A histidine sits at the end of a strand, just past a phenylalanine and a glycine, on the surface of our target, an NlpE C-terminal OB domain-containing protein from Agarivorans. Facing it is an 88-residue minibinder.

The target: MIKLSATAMLIGSVLSLTACGEKPKVYSGRFIFGHEVREFIPCGRSALWWQADQDRVADLIEFYQLNTTEPYQAIYVQAEAKLLPAATDGYAQDYPAVLRLDKILDWQQAVPDSCNAPSS

The starting binder: SRKARMRAGRAAVKAMSREEQRALKEEVGRVLAPMGEDALRRARARRRGESPSSASSSAPAGLSPAERKVVFVLLQLYWLLEQQLEQQ

Predicted complex (target, then binder):
């Protein structure tokens, strides 16, 4: 839990002229990785393009590669992430926003029933 | 095992020059391109509310089990190359 004083909120507002919603949030969803495909599908919501620094996702990608059995198979991931504006070029521009994964909190091969979204 | 293969692949990629890494990434990407296009086509259809099928798998249709394993190995290699080149 982050304590925010009135002064900190005012300073944050002035410094964040275009990004006042950059606080990290926890996202749970389906994670897909492949050639030109980086999808994160929050439970019950539309797919997003994910991005991350290599060191933040190295272990997750290793797990994904070792434990999936089909190309582009989804696994379940929980991550601390920030929602960014949609990309302006590349394959990522086909998504409504970019999800920057800052810290991977948990993963598992099976997607829970509570997260199976009608995202077909 | 896949774990041992992944560790060996990581080491092999690090030993390559940047020129070799780029050339191999390009070649592997060329082999994978049809698969990536299919996946993107499905993602775009989902965003538009189109559902070409209720299938839970996004794997390309028509691949044999052996072909799917080759695709997995190539995807692992492509990722390792991309990671190495991004460390610049």
């Amino acid at each position: 839990m982050i304590k925010l004083s009135a002064t900190a909120m005012l300073i944050g507002s002035v410094l964040s002229l275009t990004a006042c919603g950059e606080k990290p949030k926890v996202y749970s969803g389906r994670f897909i990785f492949g050639h030109e495909v980086r999808e994160f599908i929050p439970c019950g919501r539309s797919a997003l393009w994910w991005q991350a620094d290599q060191d933040r996702v190295a272990d997750l990608i290793e797990f994904y590669q070792l434990n999936t059995t089909e190309p582009y198979q989804a696994i379940y991931v929980q991550a601390e992430a920030k929602l960014l504006p949609a990309a302006t070029d590349g394959y990522a521009q086909d998504y409504p926003a970019v999800l920057r994964l800052d810290k991977i909190l948990d993963w598992q091969q099976a997607v829970p029933d509570s997260c199976n979204a009608p995202s077909s | 095992s896949r774990k041992a293969r992944m560790r060996a692949g990581r080491a092999a990629v690090k030993a390559m020059s940047r020129e070799e890494q780029r050339a191999l990434k390009e070649e592997v990407g060329r082999v994978l391109a049809p698969m990536g296009e299919d996946a993107l086509r499905r993602a775009r259809a989902r965003r538009r509310g189109e559902s070409p099928s209720s299938a839970s798998s996004s794997a390309p249709a028509g691949l044999s089990p052996a072909e799917r394993k080759v695709v997995f190995v190539l995807l692992q290699l492509y990722w390792l190359l991309e990671q190495q080149l991004e460390q610049q």

Every structure and binding outcome here comes from prediction, and none from measurement. Names such as H35 belong to the target, while binder residues go by position. Each trial edits the working design, the best so far.

## Positions 2, 55 and 75

The starting binder has no reliable pose, and so no contacts to read. If we introduce R to Q at position 2, A to V at loop position 55 and L to F at position 75, should we expect improvement?

Yes, predicted binding improves, and this becomes the working design. In helix 1, the glutamine hydrogen-bonds to the backbone of Q65 and L66 and rests against L66. In helix 3, the phenylalanine covers F33, G34 and H35. The valine makes no lasting contact. The two new anchors may settle the pose, though we cannot divide the credit.

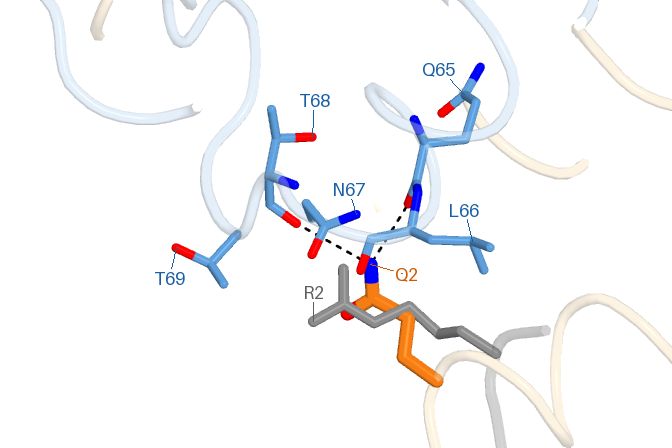
R to Q at position 2 near Q65 and L66, with the old side chain gray, the new one orange and target residues blue. These views use one predicted model apiece and draw its polar contacts as dashes; the discussion ignores those that don't recur across predictions.

## Positions 41, 75 and 86

How would you describe the impact of R to W at position 41, F to A at 75 and E to D at 86? The arginine has no steady partner, the phenylalanine covers F33 through H35, and the glutamate grazes Q54.

Strongly negative, most likely: no dependable pose remains. Removing the ring is a plausible cause, but it is one edit of three.

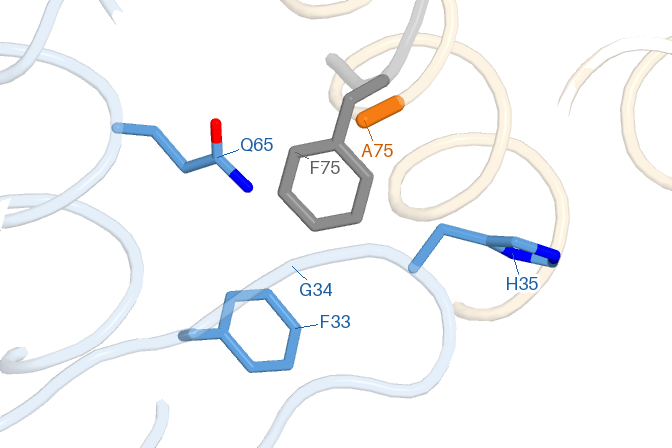
F to A at position 75, with F33, G34 and H35.

## Position 75

What is your call on F to K at position 75 alone, replacing the ring that lies on F33, G34 and H35?

Cut it; predicted binding worsens sharply and the pose becomes uncertain. Lysine is long but flexible and charged, and this patch probably prefers a bulky, uncharged partner.

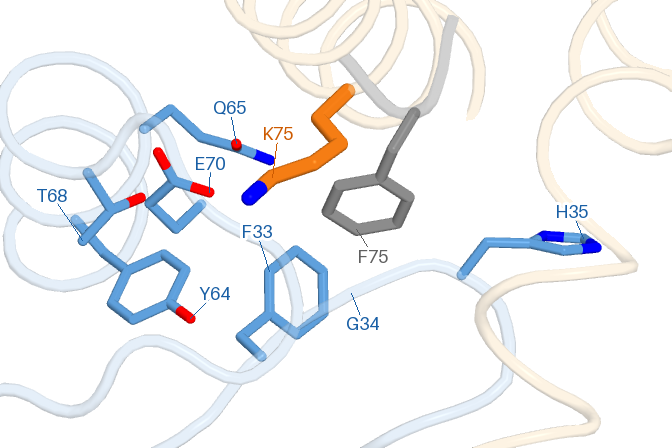
F to K at position 75, with F33, G34, H35 and Q65.

## Positions 32 and 86

The leucine at position 32, in helix 2, leans on H35, and the glutamate at 86 brushes Q54. Can we order L to F at 32 with E to D at 86 without worrying about binding?

No, binding likely drops steeply, leaving no convincing pose. A rigid ring may fit poorly beside H35, though the edits are not separated here.

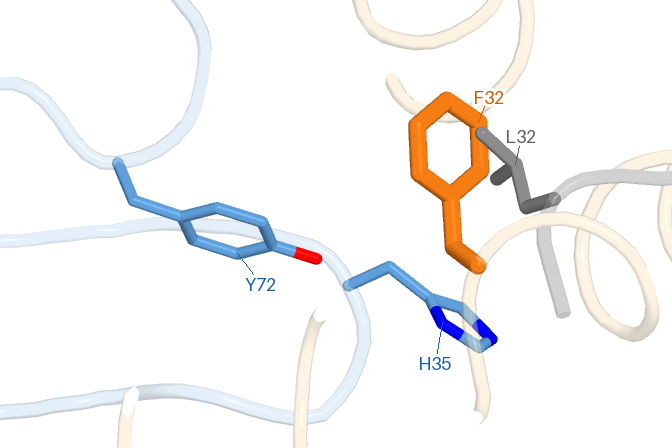
L to F at position 32, with H35 and Y72.

## Position 6

The methionine at position 6, in helix 1, lies against Q65 and L66. Should we expect M to L to help?

Yes, improvement is expected, and we carry it forward. Leucine keeps both partners while the pose shifts: the arginine at position 10 gains a salt bridge with E62, and the phenylalanine at 72 reaches P71. Position 2 stops packing against L66, and position 60 leaves P71. The branched side chain may seat the helix better.

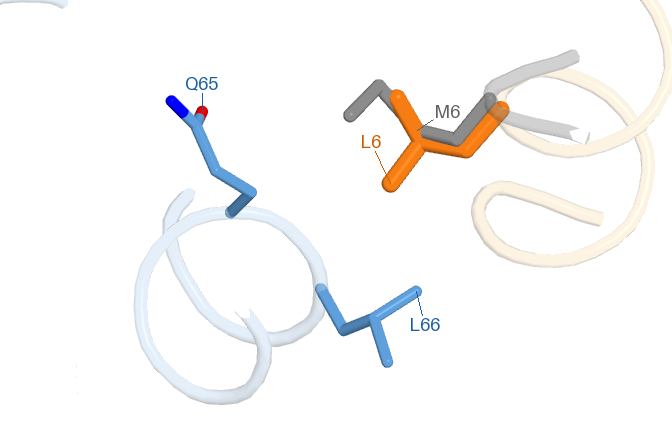
M to L at position 6, with Q65 and L66.

## Position 33

What is the impact of A to S at position 33, where helix 2 only skims H35?

Positive, most likely, so it joins the working design. Serine lightly touches H35 and E36. A hydroxyl may suit these polar neighbors, but such faint contacts do not explain the gain.

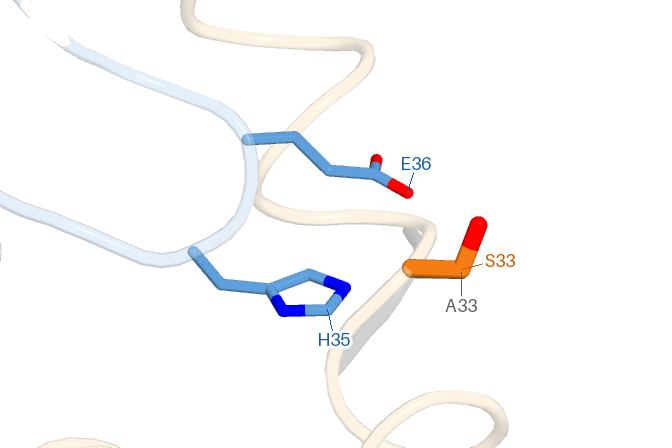
A to S at position 33, with H35 and E36.

## Positions 36, 51 and 53

Keep, cut or indifferent: G to I at position 36, with S to P at 51 and 53? The glycine, in helix 2, grazes H35, E36 and Y72, while neither loop serine has a steady partner.

Cut; computed binding falls heavily and no pose is trustworthy. Either bulk at the interface or a stiffened loop could be responsible.

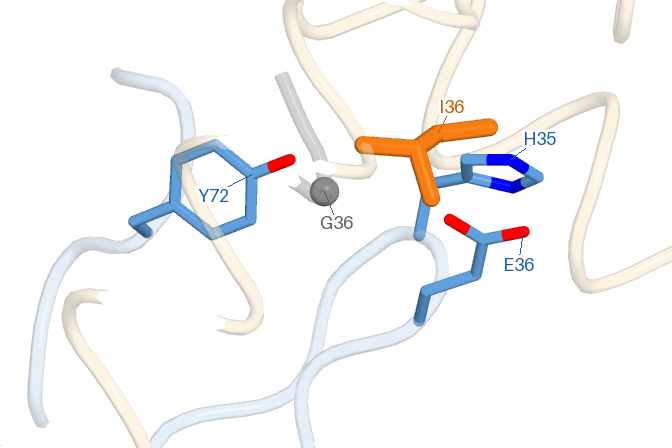
G to I at position 36, laid onto the earlier design's pose, with H35, E36 and Y72.

## Position 36

Can we safely order G to I at position 36 by itself, beside those same residues, H35, E36 and Y72?

No, predicted binding again drops steeply, with no reliable pose. This edit suffices without the prolines. Glycine's light contact probably reflects a close approach that leaves no room for isoleucine.

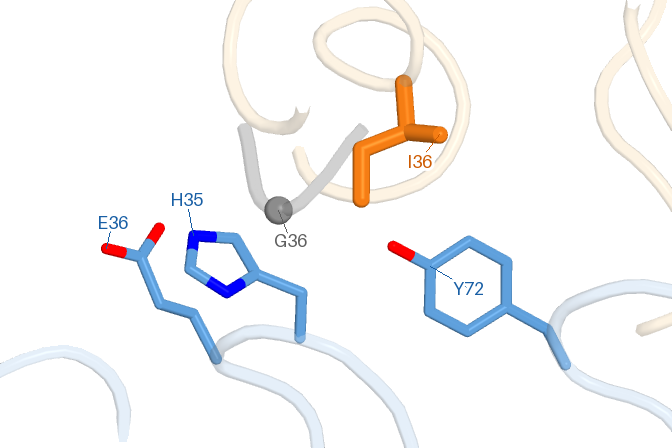
G to I at position 36 alone, laid onto the earlier design's pose, with H35, E36 and Y72.

## Positions 22 and 58

The arginine at position 22 has no regular target contact, and the loop serine at 58 touches Y72. Should R to E at 22 with S to L at 58 improve the binder?

Yes, we expect improvement, and both edits stay. The glutamate finds no partner, while the leucine spans V37 and Y72. Position 39 gains Y72, position 75 trades F33 for P71 and Y72, and position 68 loses its packing on P71. Added nonpolar contact is a likely reason, though the charge reversal may contribute.

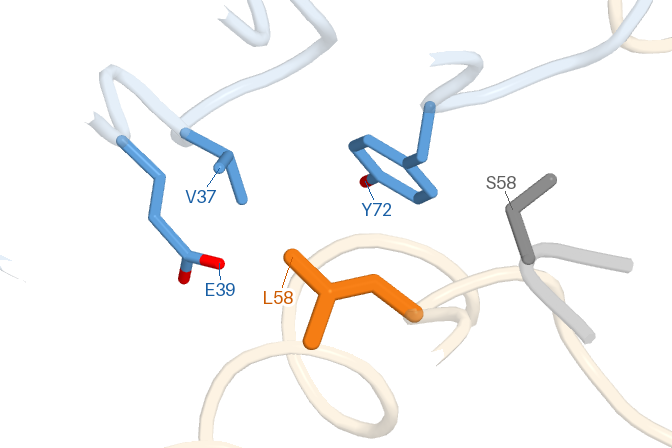
S to L at position 58, the old binder laid onto the new pose, with V37, E39 and Y72.

## Position 79

The tryptophan at position 79, in helix 3, rests on F33, I61 and Q65. How much does W to Y matter?

Negligibly, most likely, so the working design stands. Tyrosine keeps those partners, although position 6 loses Q65. A smaller ring seems sufficient here.

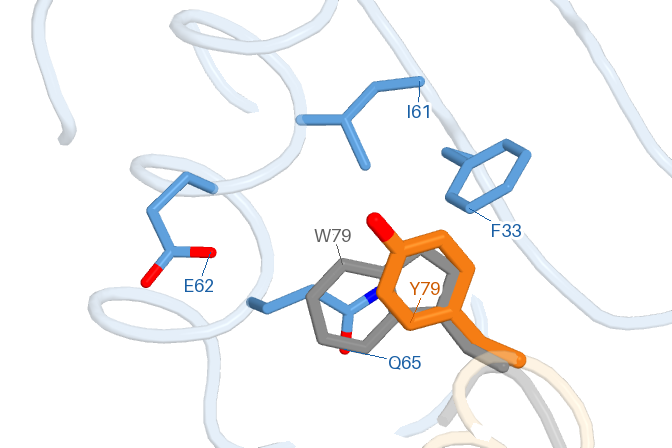
W to Y at position 79, with F33, I61 and Q65.

## Positions 10, 35 and 75

What is your call on R to L at position 10, M to F at 35 and F to I at 75? The arginine pairs with E62, the methionine brushes Y72, and the phenylalanine covers G34, H35, P71 and Y72.

Indifferent; predicted binding is flat, and we adopt none. The salt bridge disappears, position 35 still only brushes Y72, and isoleucine retains just P71 and Y72. However, position 3 gains L66, and the backbone at 36 hydrogen-bonds to Y72. Gains may offset losses.

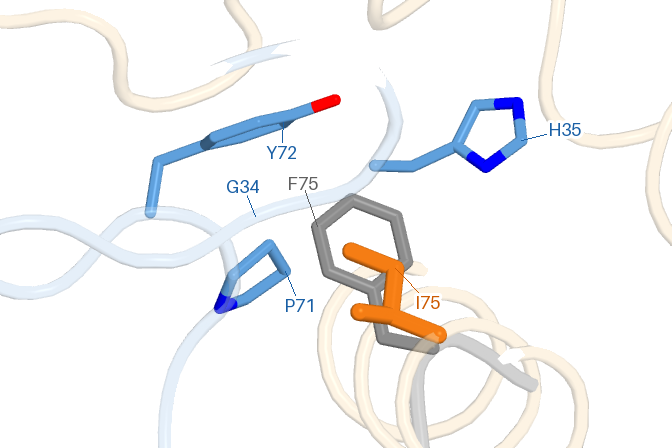
F to I at position 75, with G34, H35, P71 and Y72.

## Positions 10 and 40

Can we order R to F at position 10 and L to R at 40 without risk? The arginine bridges to E62, and the leucine, in helix 2, meets Y91.

No, binding likely falls a long way. Position 10 loses its partner, yet the new arginine forms salt bridges with E36 and D94, hydrogen-bonds to the E36 backbone, and lies against Y91, D94 and Y95. Positions 33 and 36 gain hydrogen bonds too. But the pose shifts, and position 2 loses its bonds to the backbone of Q65, L66 and T68. That lost anchor may outweigh everything gained.

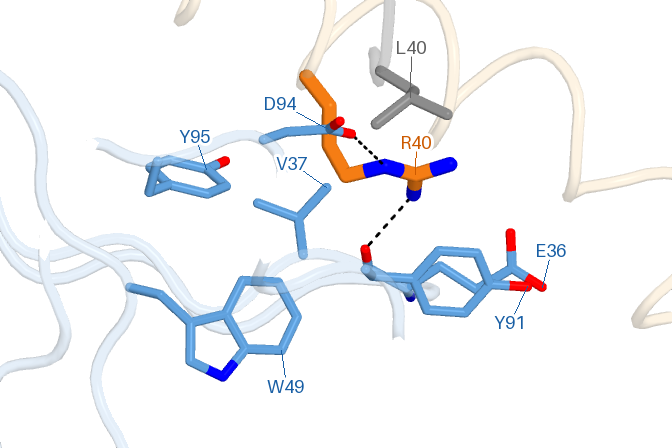
L to R at position 40, with E36, Y91, D94 and Y95.

## Position 76

The glutamine at position 76, in helix 3, hydrogen-bonds to both the side chain and the backbone of Q65. Would Q to L improve things?

No, expect a large decline, with no dependable pose. Leucine's side chain cannot make these bonds, which probably help hold the helix in register.

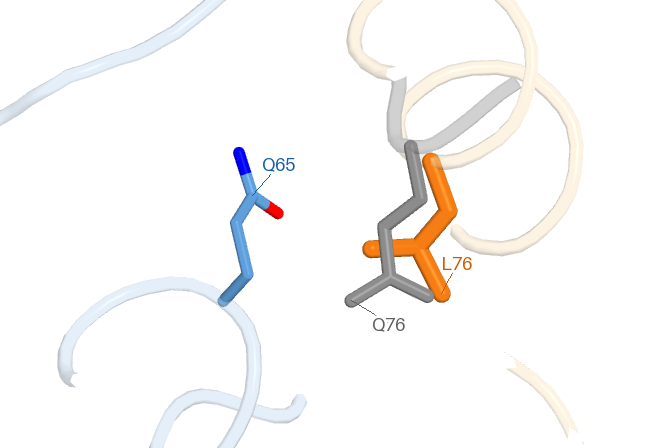
Q to L at position 76, laid onto the earlier design's pose, with Q65.

## Positions 32, 44 and 79

How would you rate L to M at position 32, R to N at 44 and W to F at 79? The leucine meets H35, the arginine packs and forms a salt bridge with D94, and the tryptophan covers F33, I61 and Q65.

Strongly negative, most likely, with no settled pose. Asparagine lacks the charge and reach of arginine, but with three contact residues changed we cannot single it out.

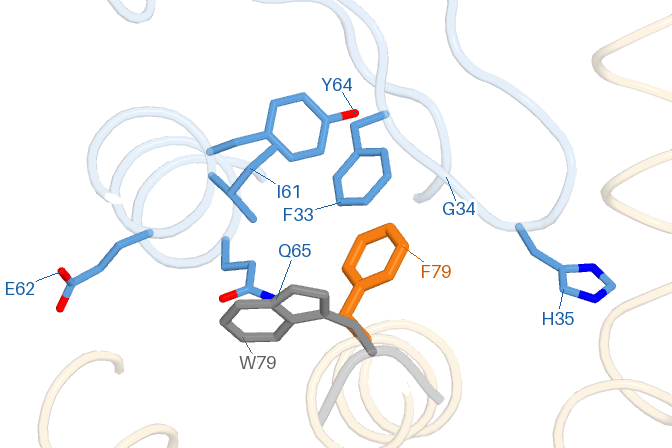
W to F at position 79, with F33, I61 and Q65.

## Positions 33, 58 and 79

Do we keep or cut S to A at position 33, L to S at 58 and W to Y at 79? The serine skims H35, the leucine spans V37 and Y72, and the tryptophan sits on F33, I61 and Q65.

Cut; modelled binding is much worse. Alanine and tyrosine preserve their contacts, but serine at 58 only grazes P71. Position 2 loses its Q65 bond and position 10 its salt bridge, while 75 regains F33 and 47 switches its hydrogen bond from the Y95 backbone to that of D94. Tyrosine alone was neutral, so the two reversions are the likelier cause.

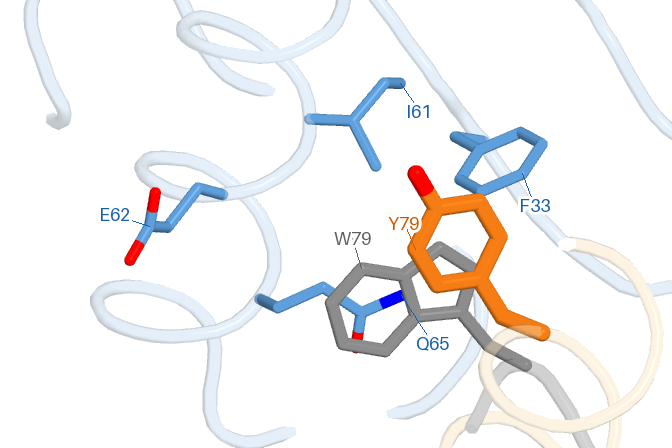
W to Y at position 79, with F33, I61, E62 and Q65.

## Position 75 again

Can we order F to W at position 75 without losing binding? The phenylalanine currently covers G34, H35, P71 and Y72.

Yes, binding should improve, and this becomes the working design. Tryptophan lies across F33, G34 and H35, giving up P71 and Y72, while position 3 gains L66 and position 40 gains V37. The broader ring probably fits the strand better, since glycine leaves its backbone exposed.

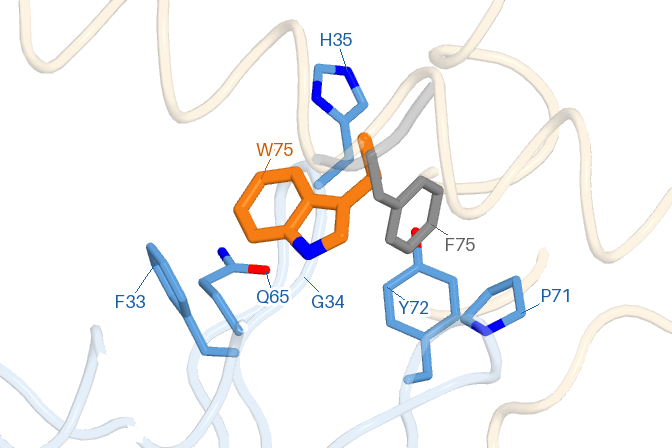
F to W at position 75, with F33, G34, H35, P71 and Y72.

## Position 86

The glutamate at position 86, late in helix 3, now has no steady partner. Should we expect E to D to help?

No, expect no meaningful change, so the glutamate stays. Aspartate makes no lasting contact either. This suggests that the earlier failures containing this edit came from its companions, including phenylalanine at 32.

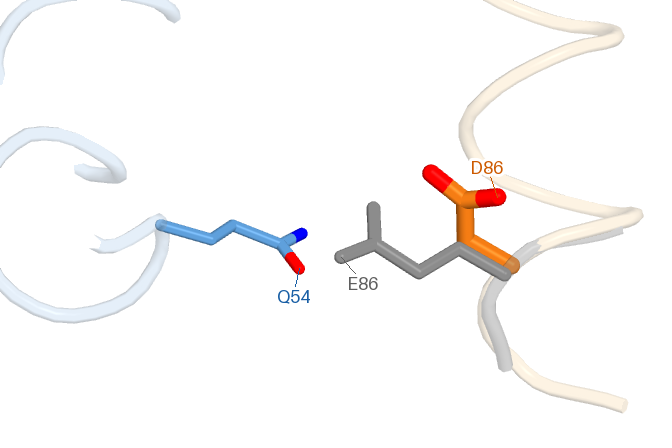
E to D at position 86, with Q54.

## What the target wants

The best design is the one that introduces tryptophan at position 75. It has a confidently modelled interface and far better predicted binding than the start.

Its sequence: SQKARLRAGRAAVKAMSREEQEALKEEVGRVLSPMGEDALRRARARRRGESPSSVSSLAPAGLSPAERKVVFVLWQLYWLLEQQLEQQ

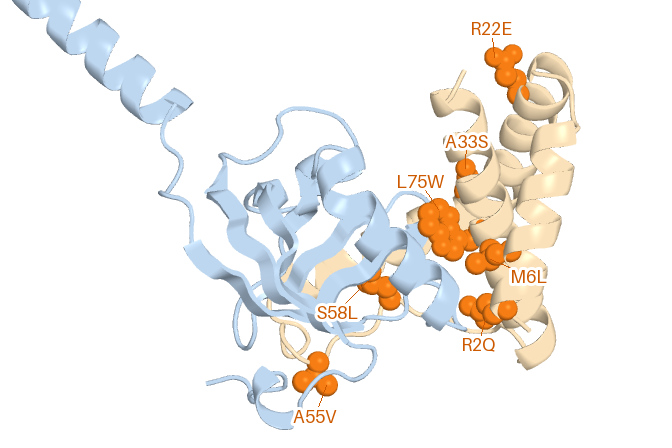
The final complex, target pale blue and binder pale orange, with side chains that differ from the start as orange spheres.

The predictions favor a large aromatic at position 75 over F33, G34 and H35, and tryptophan or tyrosine at 79 against F33, I61 and Q65. Around Q65 and L66, they favor hydrogen-bonding glutamines at 2 and 76 and leucine at 6. Glycine at 36 and serine at 33 suit the approach to H35.

The favored design also places leucines at 32, 40 and 58 against H35, Y91 and Y72, and phenylalanine at 72 along T68 through P71. Its arginines at 10, 44, 46 and 68 pair with E62, D94, E39 and E70, though none is tested alone.

The predictions argue against lysine at 75, bulk at 36, a nonpolar replacement at 76 and, less directly, a ring at 32. They also warn against gaining salt bridges at the cost of the hydrogen bonds from position 2.